# Reshaping a minibinder against a Spirulina DCC family protein

The target is a thiol-disulfide oxidoreductase DCC family protein from Spirulina.

Target sequence: MANPRYHVIYDGNCNLCVTFTQLLEQFDRGHLFDYTPMQDEATLAQWGIACQSGALGMILLDAQNPNHKWQGSAAAEEIARLLPLGDLFVQMYRNIPGMKPMGDRIYDQVRDNRYAWFGERESTYYSERRST

Starting design: SSELNIRKLAILELIYNAAKANPDFMKSFVEELRKALEEVKKKVEEEGMSEEDREYLRIYSEIMDFFYNIVMGVAASEEGQEVVRKFVKKLLNQ

Predicted starting complex, target first:
């Protein structure tokens, strides 16, 4: 029974968020993550997560330390760090002046406009790689 | 499958709309991302590039070139925006 190192919590009703989740599923060849929609309140409750709104965007949890979590642009950045060669890329990203603030602003603009720009799904996307 | 093509089109539409709405901002961002990738390549080469590293860097470079060209095309002119929009519509209509 393989356990993932991290839980990715995504907005399963957001077309954009589902698209990124599905791409991440393909890039995660080492199966570092499982994927749970924030609409799965029962699973989130098991982790002590009260999803307070979809406004915060993506959440990443350390599966072995659920008190350690990343939200929003921080979650996206940590996921990128964990992908192949991602640690080195994110080190460069963090060390280039202005780069991280720019990325954080892009994330916030996309998050705040995701439904208006990309639409909302009629049914929640449940990943085949969700936590059980 | 058709689900993979739909995902590619959604990403393409994201890049297109972001570049159209905020051209100077997106130009700066993709230029800095491209620079960051080049620094990664330099460091990996200095530390001894494995064949697996080379393969991932090649893939990341192809993706970066694709995004760079879309952003620069959209940001450069209304003609560039129209070319990219027609390309997206062609992919959607098959």

All structures and outcomes here are computed, not measured.

This 94-residue helical binder sits on a largely hydrophobic surface. Its first helix meets target T19, F20, L23 and F118. Its second runs across target L88, F89, M92, M99, M102 and I106, and its third rests against the target's P84–L85 loop. Each candidate is built from and compared with the incumbent, the best design so far. Mutations always refer to the binder.

## 1. R7T/F29K/K43E

For R7T/F29K/K43E, the predicted effect on binding is unfavorable. The candidate cannot be placed reliably, so only the old contacts offer clues. Binder F29 lies against target M99, M102, G103 and I106, where a charge probably fits poorly, though the other mutations may contribute.

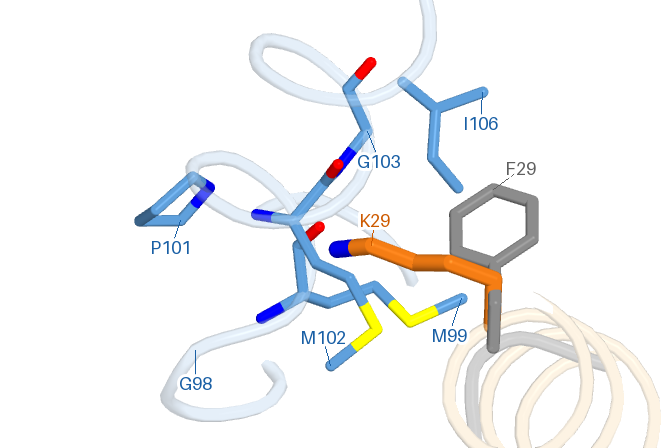
F29K overlaid on the earlier pose near target M99, M102 and I106, with the old side chain gray, the new orange and target residues blue. Dashes in these pictures mark polar contacts in a single prediction; the text follows the consensus of the predictions, so the two can differ.

## 2. I11T/L14I/L37A

Given I11T/L14I/L37A, the model expects diminished binding and finds no dependable pose. Binder I11 and L14 both touch target F20. Making one polar and rebranching the other may loosen helix 1, while alanine shortens a side chain that grazes target F89.

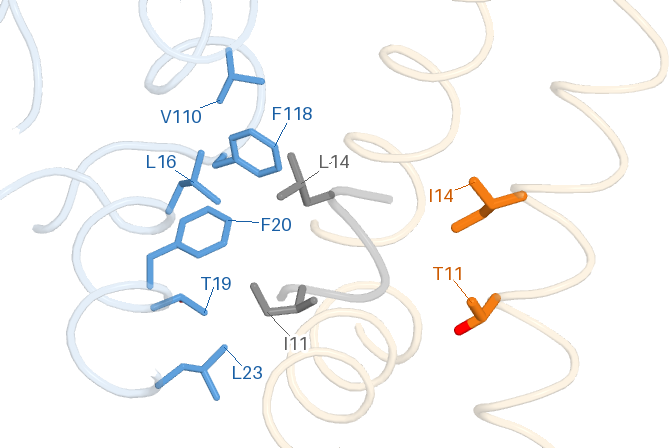
I11T and L14I overlaid on the earlier pose near target F20, L23 and F118.

## 3. R7Y/V44W

With R7Y/V44W, predicted affinity worsens, and the placement is uncertain. Binder R7 rests on target T19 and Q22, while V44 just reaches target L85 and L88. Either site may lack room for an aromatic ring.

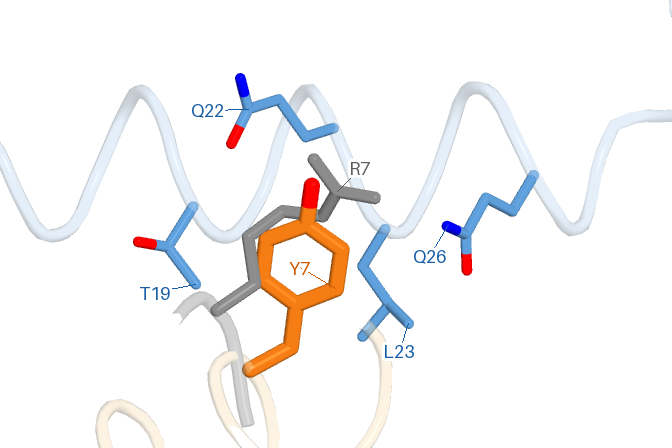
R7Y near target T19, Q22 and L23.

## 4. E3I/F25Y/F29E/L37M

E3I/F25Y/F29E/L37M is flagged for lower predicted affinity, with no trustworthy pose. Binder F25 and F29 share target M102 and I106. Adding a hydroxyl and a carboxylate there plausibly carries a cost, since polar groups must shed water to enter a nonpolar contact.

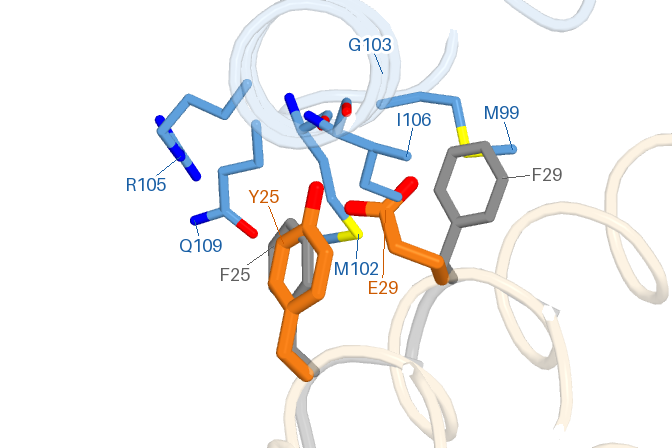
F25Y and F29E overlaid on the earlier pose near target M99, M102 and I106.

## 5. R7N/F29H/E39D

If we introduce R7N/F29H/E39D, we see looser predicted binding and an unresolved pose. Histidine keeps a ring at binder position 29, but a smaller, more polar one. Aspartate also shortens the side chain that reaches target M92.

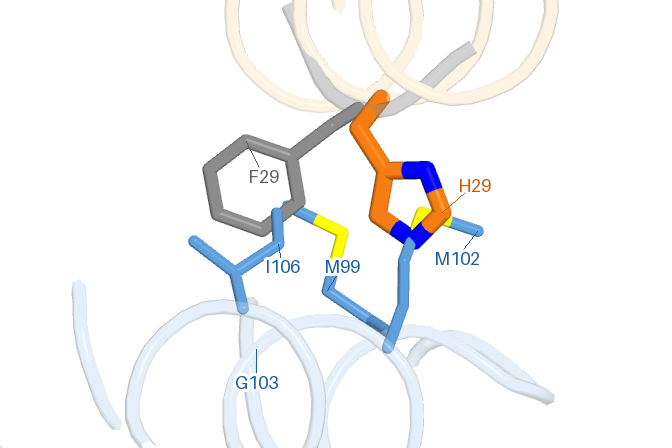
F29H overlaid on the earlier pose near target M99, M102 and I106.

## 6. R7K/L57K

Following R7K/L57K, the binder is expected to hold less tightly, and its position is unclear. R7K preserves the charge, whereas L57K replaces helix 3's leucine contact with target L85. That makes L57K the likelier cause, although it is not tested alone.

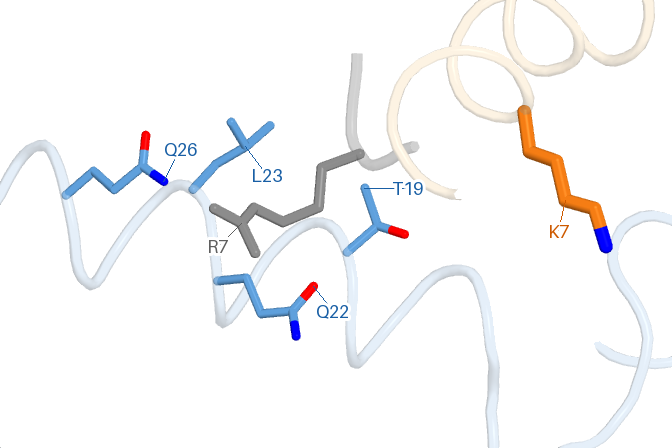
R7K overlaid on the earlier pose near target T19 and Q22.

## 7. E32L/A36M/Y56Q

For E32L/A36M/Y56Q, the predicted effect is about neutral. Binder M36 extends alanine's contact with target F89 to M92, Y93 and M99, and binder Q56 adds target L85. However, binder position 32 loses target I96, and binder L33 loses target F89. Gains and losses may cancel, and the incumbent stays.

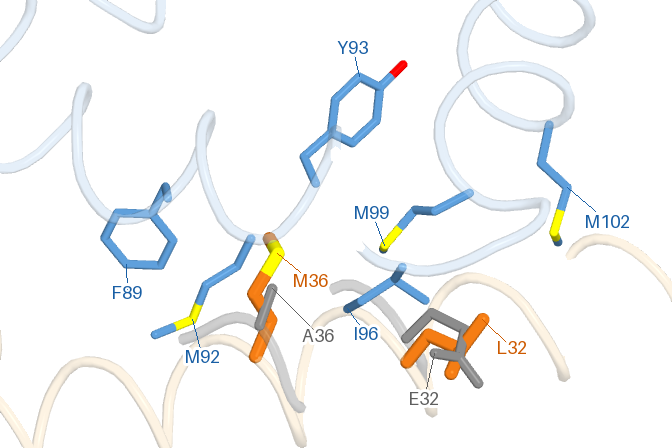
A36M and E32L near target F89, M92, Y93 and M99.

## 8. L14I/L33E/Y60R

Given L14I/L33E/Y60R, the model expects weaker binding and offers no reliable placement. L33E puts a charge where leucine meets target F89 and M99. Y60R removes a tyrosine that hydrogen-bonds to the backbone of target P84. Either could hurt, as could L14I.

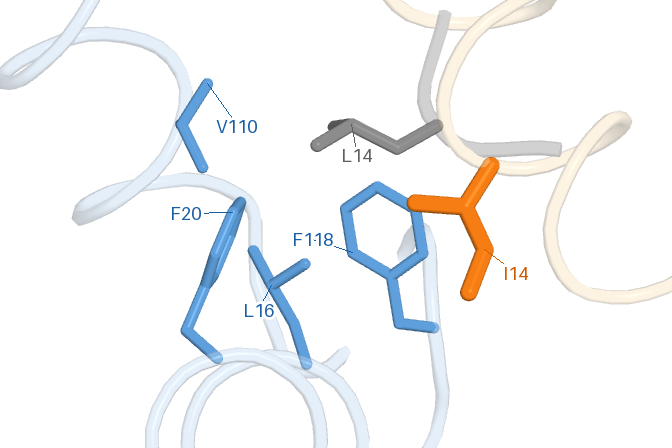
L14I overlaid on the earlier pose near target F20 and F118.

## 9. N22Q/F25Y/F29S

With N22Q/F25Y/F29S, predicted affinity falls and the pose is in doubt. Binder N22, in a loop, has no stable contact to lose. Serine at position 29, however, would probably leave the target surface around M99 and G103 uncovered.

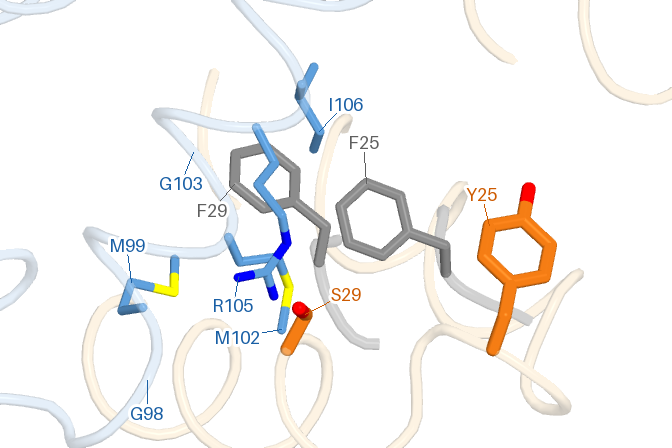
F25Y and F29S overlaid on the earlier pose near target M99, M102 and G103.

## 10. L4V/Y60F

L4V/Y60F lowers predicted affinity and leaves the docking uncertain. Binder L4 only brushes target Q26. Phenylalanine keeps the ring of binder Y60 but lacks its hydroxyl, which suggests that the hydrogen bond to target P84 matters.

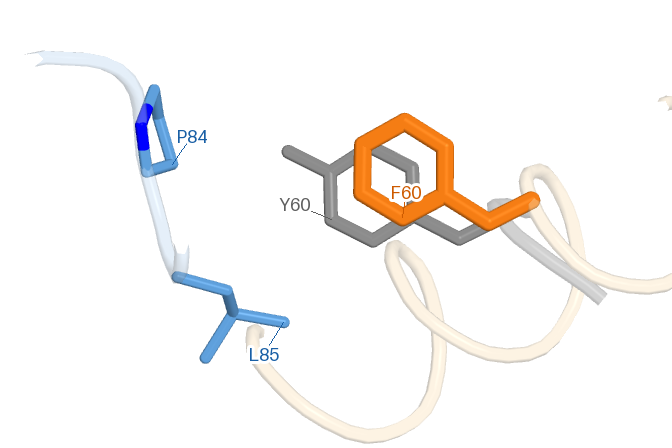
Y60F beside target P84 and L85.

## 11. R7K/N22K/D53P/Y60F

If we introduce R7K/N22K/D53P/Y60F, modelled binding loosens, without a credible pose. The hydroxyl of binder Y60 is missing again, and proline may distort helix 3 near target L85. The starting design remains the incumbent.

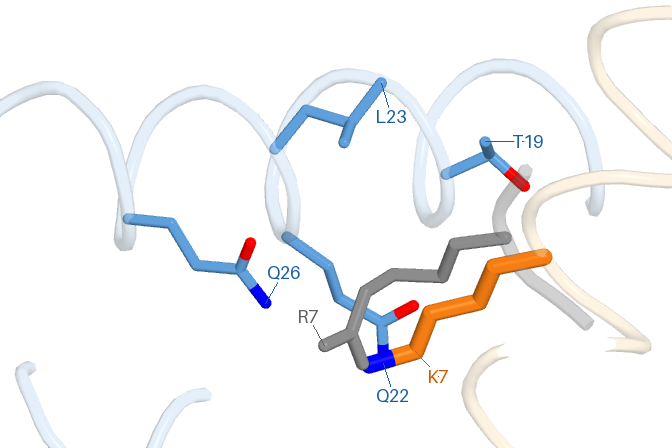
R7K overlaid on the earlier pose near target T19 and Q22.

## 12. E3K/R7V

Following E3K/R7V, the binder is predicted to hold more tightly, and this candidate becomes the incumbent. Binder V7 trades arginine's contacts with target T19 and Q22 for L23, a natural partner for a small hydrophobic group, while binder K3 grazes target Q22. Elsewhere, binder N17 gains target W117, binder M26 gains target I106, and binder I11 loses target T19. Helix 1 may be settling differently.

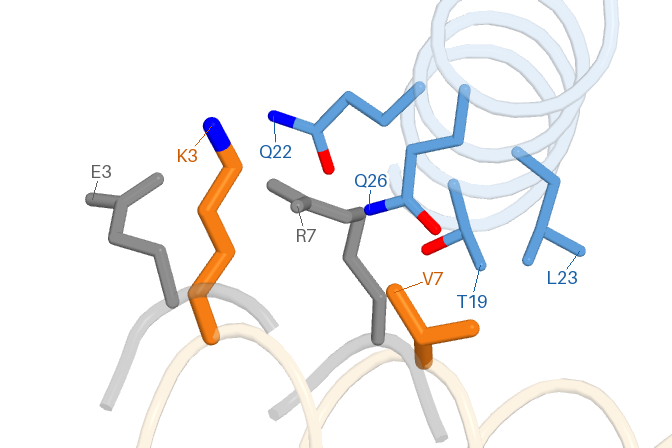
R7V and E3K near target Q22, L23 and Q26.

## 13. A18V/F25L/E39I

For A18V/F25L/E39I, the predicted effect is favorable, and all are carried forward. Binder V18 reaches target W117, where alanine had no lasting contact. Binder L25 keeps phenylalanine's contacts with target M102, R105 and I106, so a ring seems unnecessary. Binder I39 gives target M92 a nonpolar neighbor in place of an acid, and binder V7 picks up target F27.

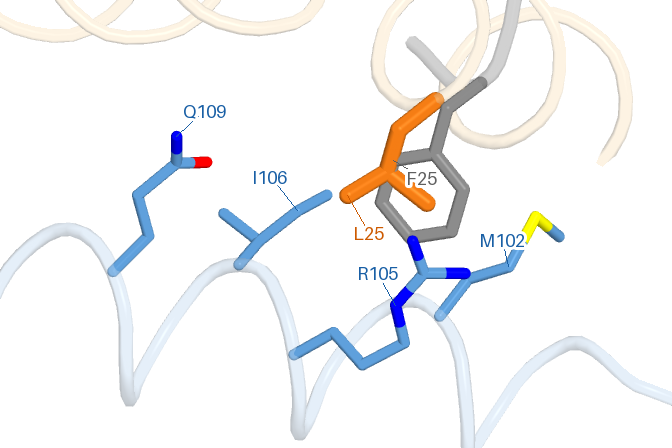
F25L against target M102, R105 and I106.

## 14. E13K/E32G/Q81E

Given E13K/E32G/Q81E, the model expects improved binding, making this the incumbent. Binder K13 touches target F118 as glutamate did, and position 81 stays clear of the target. Glycine at binder position 32 removes an acid from beside target M99 and M102. This may help helix 2 nestle in, since binder S28 gains target M102 and binder L33 gains target Y93.

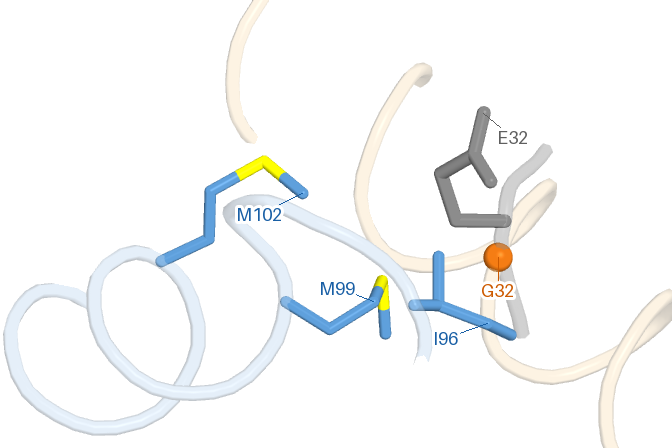
E32G near target I96, M99 and M102.

## 15. V7Q/L37K

With V7Q/L37K, predicted affinity worsens sharply. Binder V7 shows no steady contact in this comparison, whereas Q7 hydrogen-bonds to target T19 and the backbone of target N15. Binder position 37 loses its light touch on target F89. The pose shifts: binder N17 and V18 leave target W117, and binder L14 leaves target V110. The new hydrogen bonds apparently cannot repay the lost packing.

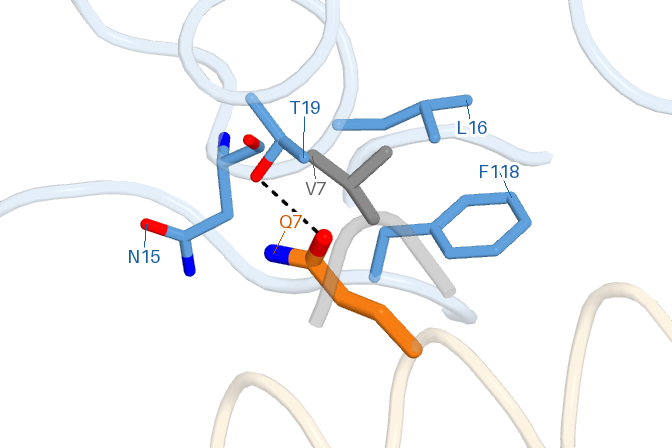
V7Q near target N15 and T19, with the old binder overlaid on the new pose.

## 16. S28H/Y60F

S28H/Y60F is flagged for reduced predicted affinity. Binder H28 touches target M102 just as serine did, but binder F60 loses the hydrogen bond to target P84 and holds no other stable contact. The hydroxyl is again the leading suspect.

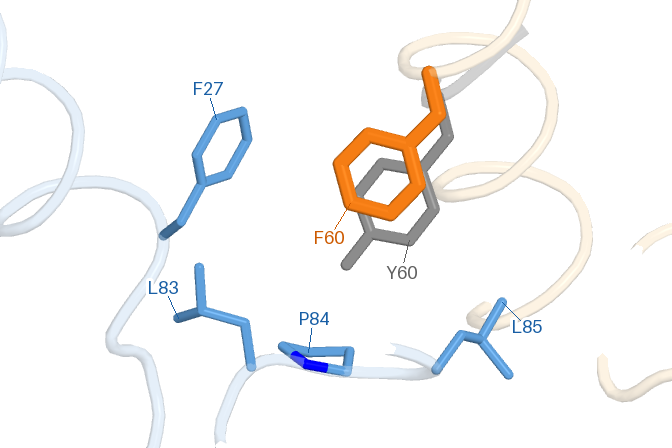
Y60F near target L83, P84 and L85.

## 17. I6K/I11L/N17H/S28E

If we introduce I6K/I11L/N17H/S28E, we see tighter predicted binding and a new incumbent. Binder N17 already touches target W117, but histidine also hydrogen-bonds to its backbone and meets target F118. A polar ring plausibly suits this aromatic pair. Binder N22 gains a hydrogen bond to target Q109, another possible contributor. Binder K6 skims target L23, binder E28 retains target M102, and position 11 makes no steady contact.

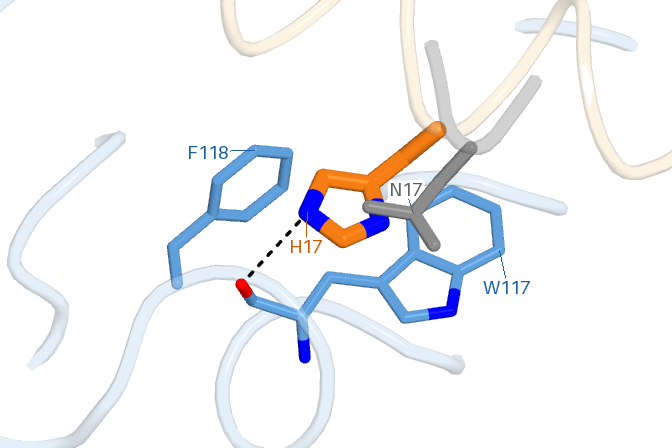
N17H beside target W117 and F118.

## 18. V18L/F29W

Following V18L/F29W, the binder is expected to hold about as tightly as the incumbent, which stays. Binder L18 reaches more widely, touching target I106, Q109, V110 and W117. Binder W29 keeps phenylalanine's contacts and adds a hydrogen bond to target Y93. However, binder H17 loses both its backbone hydrogen bond and target F118, and binder V7 loses target F27, perhaps offsetting the gains.

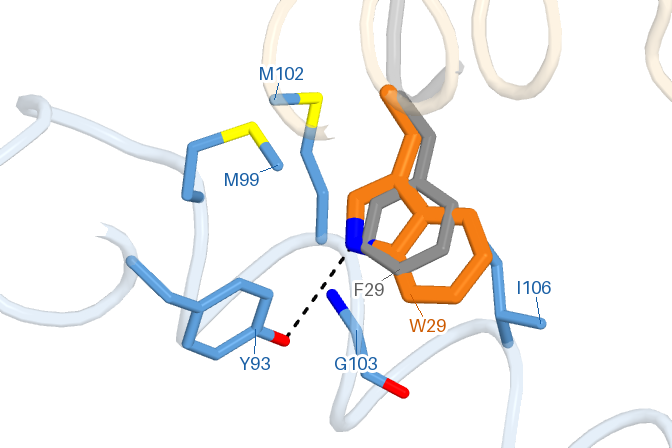
F29W among target Y93, M99, M102 and I106.

## 19. I15V/I70V

For I15V/I70V, the predicted effect is favorable, and both are kept. These binder positions, in helices 1 and 3, have no steady target contact before or after, so the contacts do not explain the gain.

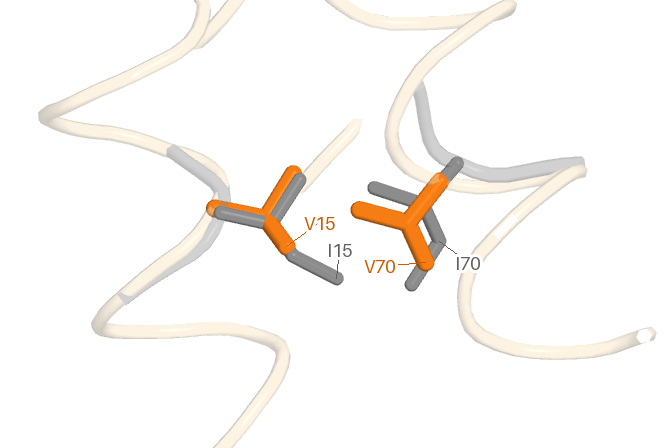
I15V and I70V, with no target residue close enough to draw.

## What this target wants from a binder

Candidate 19 is the best design overall, with a confidently modelled interface and far better predicted binding than the start. It combines the mutations of candidates 12, 13, 14, 17 and 19.

Final design: SSKLNKVKLALLKLVYHVAKANPDLMKEFVEGLRKALEIVKKKVEEEGMSEEDREYLRIYSEIMDFFYNVVMGVAASEEGEEVVRKFVKKLLNQ

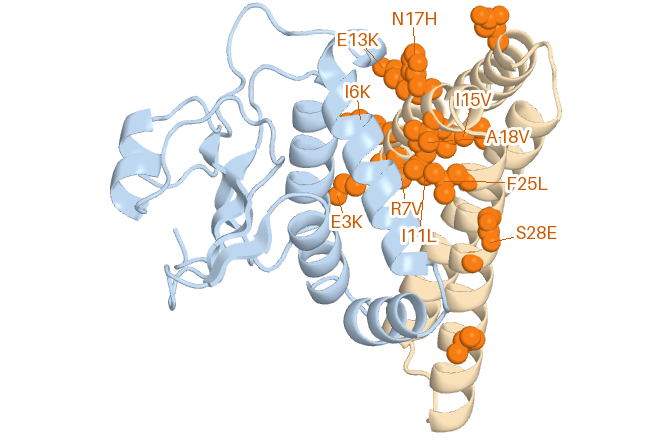
The final complex, with the target pale blue, the binder pale orange and side chains that differ from the start as orange spheres.

Because the mutations came in groups, preferences at single positions are inferences. The predictions favor a hydrophobic face on binder helix 2, with a large aromatic at position 29 against target Y93, M99, M102, G103 and I106. Binder L25, L33, A36, I39 and V40 extend that face from target I106 to L88.

On binder helix 1, they favor valine at 7 for target L23 and F27, leucine at 14 for target V110, and histidine at 17 with valine at 18 for target W117 and F118. On helix 3, they favor leucine at 57 beside target L85 and tyrosine at 60, bonded to the backbone of target P84.

The predictions argue against charged or small polar residues at binder position 29, charges at 33, 37 or 57, glutamine at 7, and removing the hydroxyl at 60. They give little reason to add bulk or hydrogen bonds at the expense of existing contacts.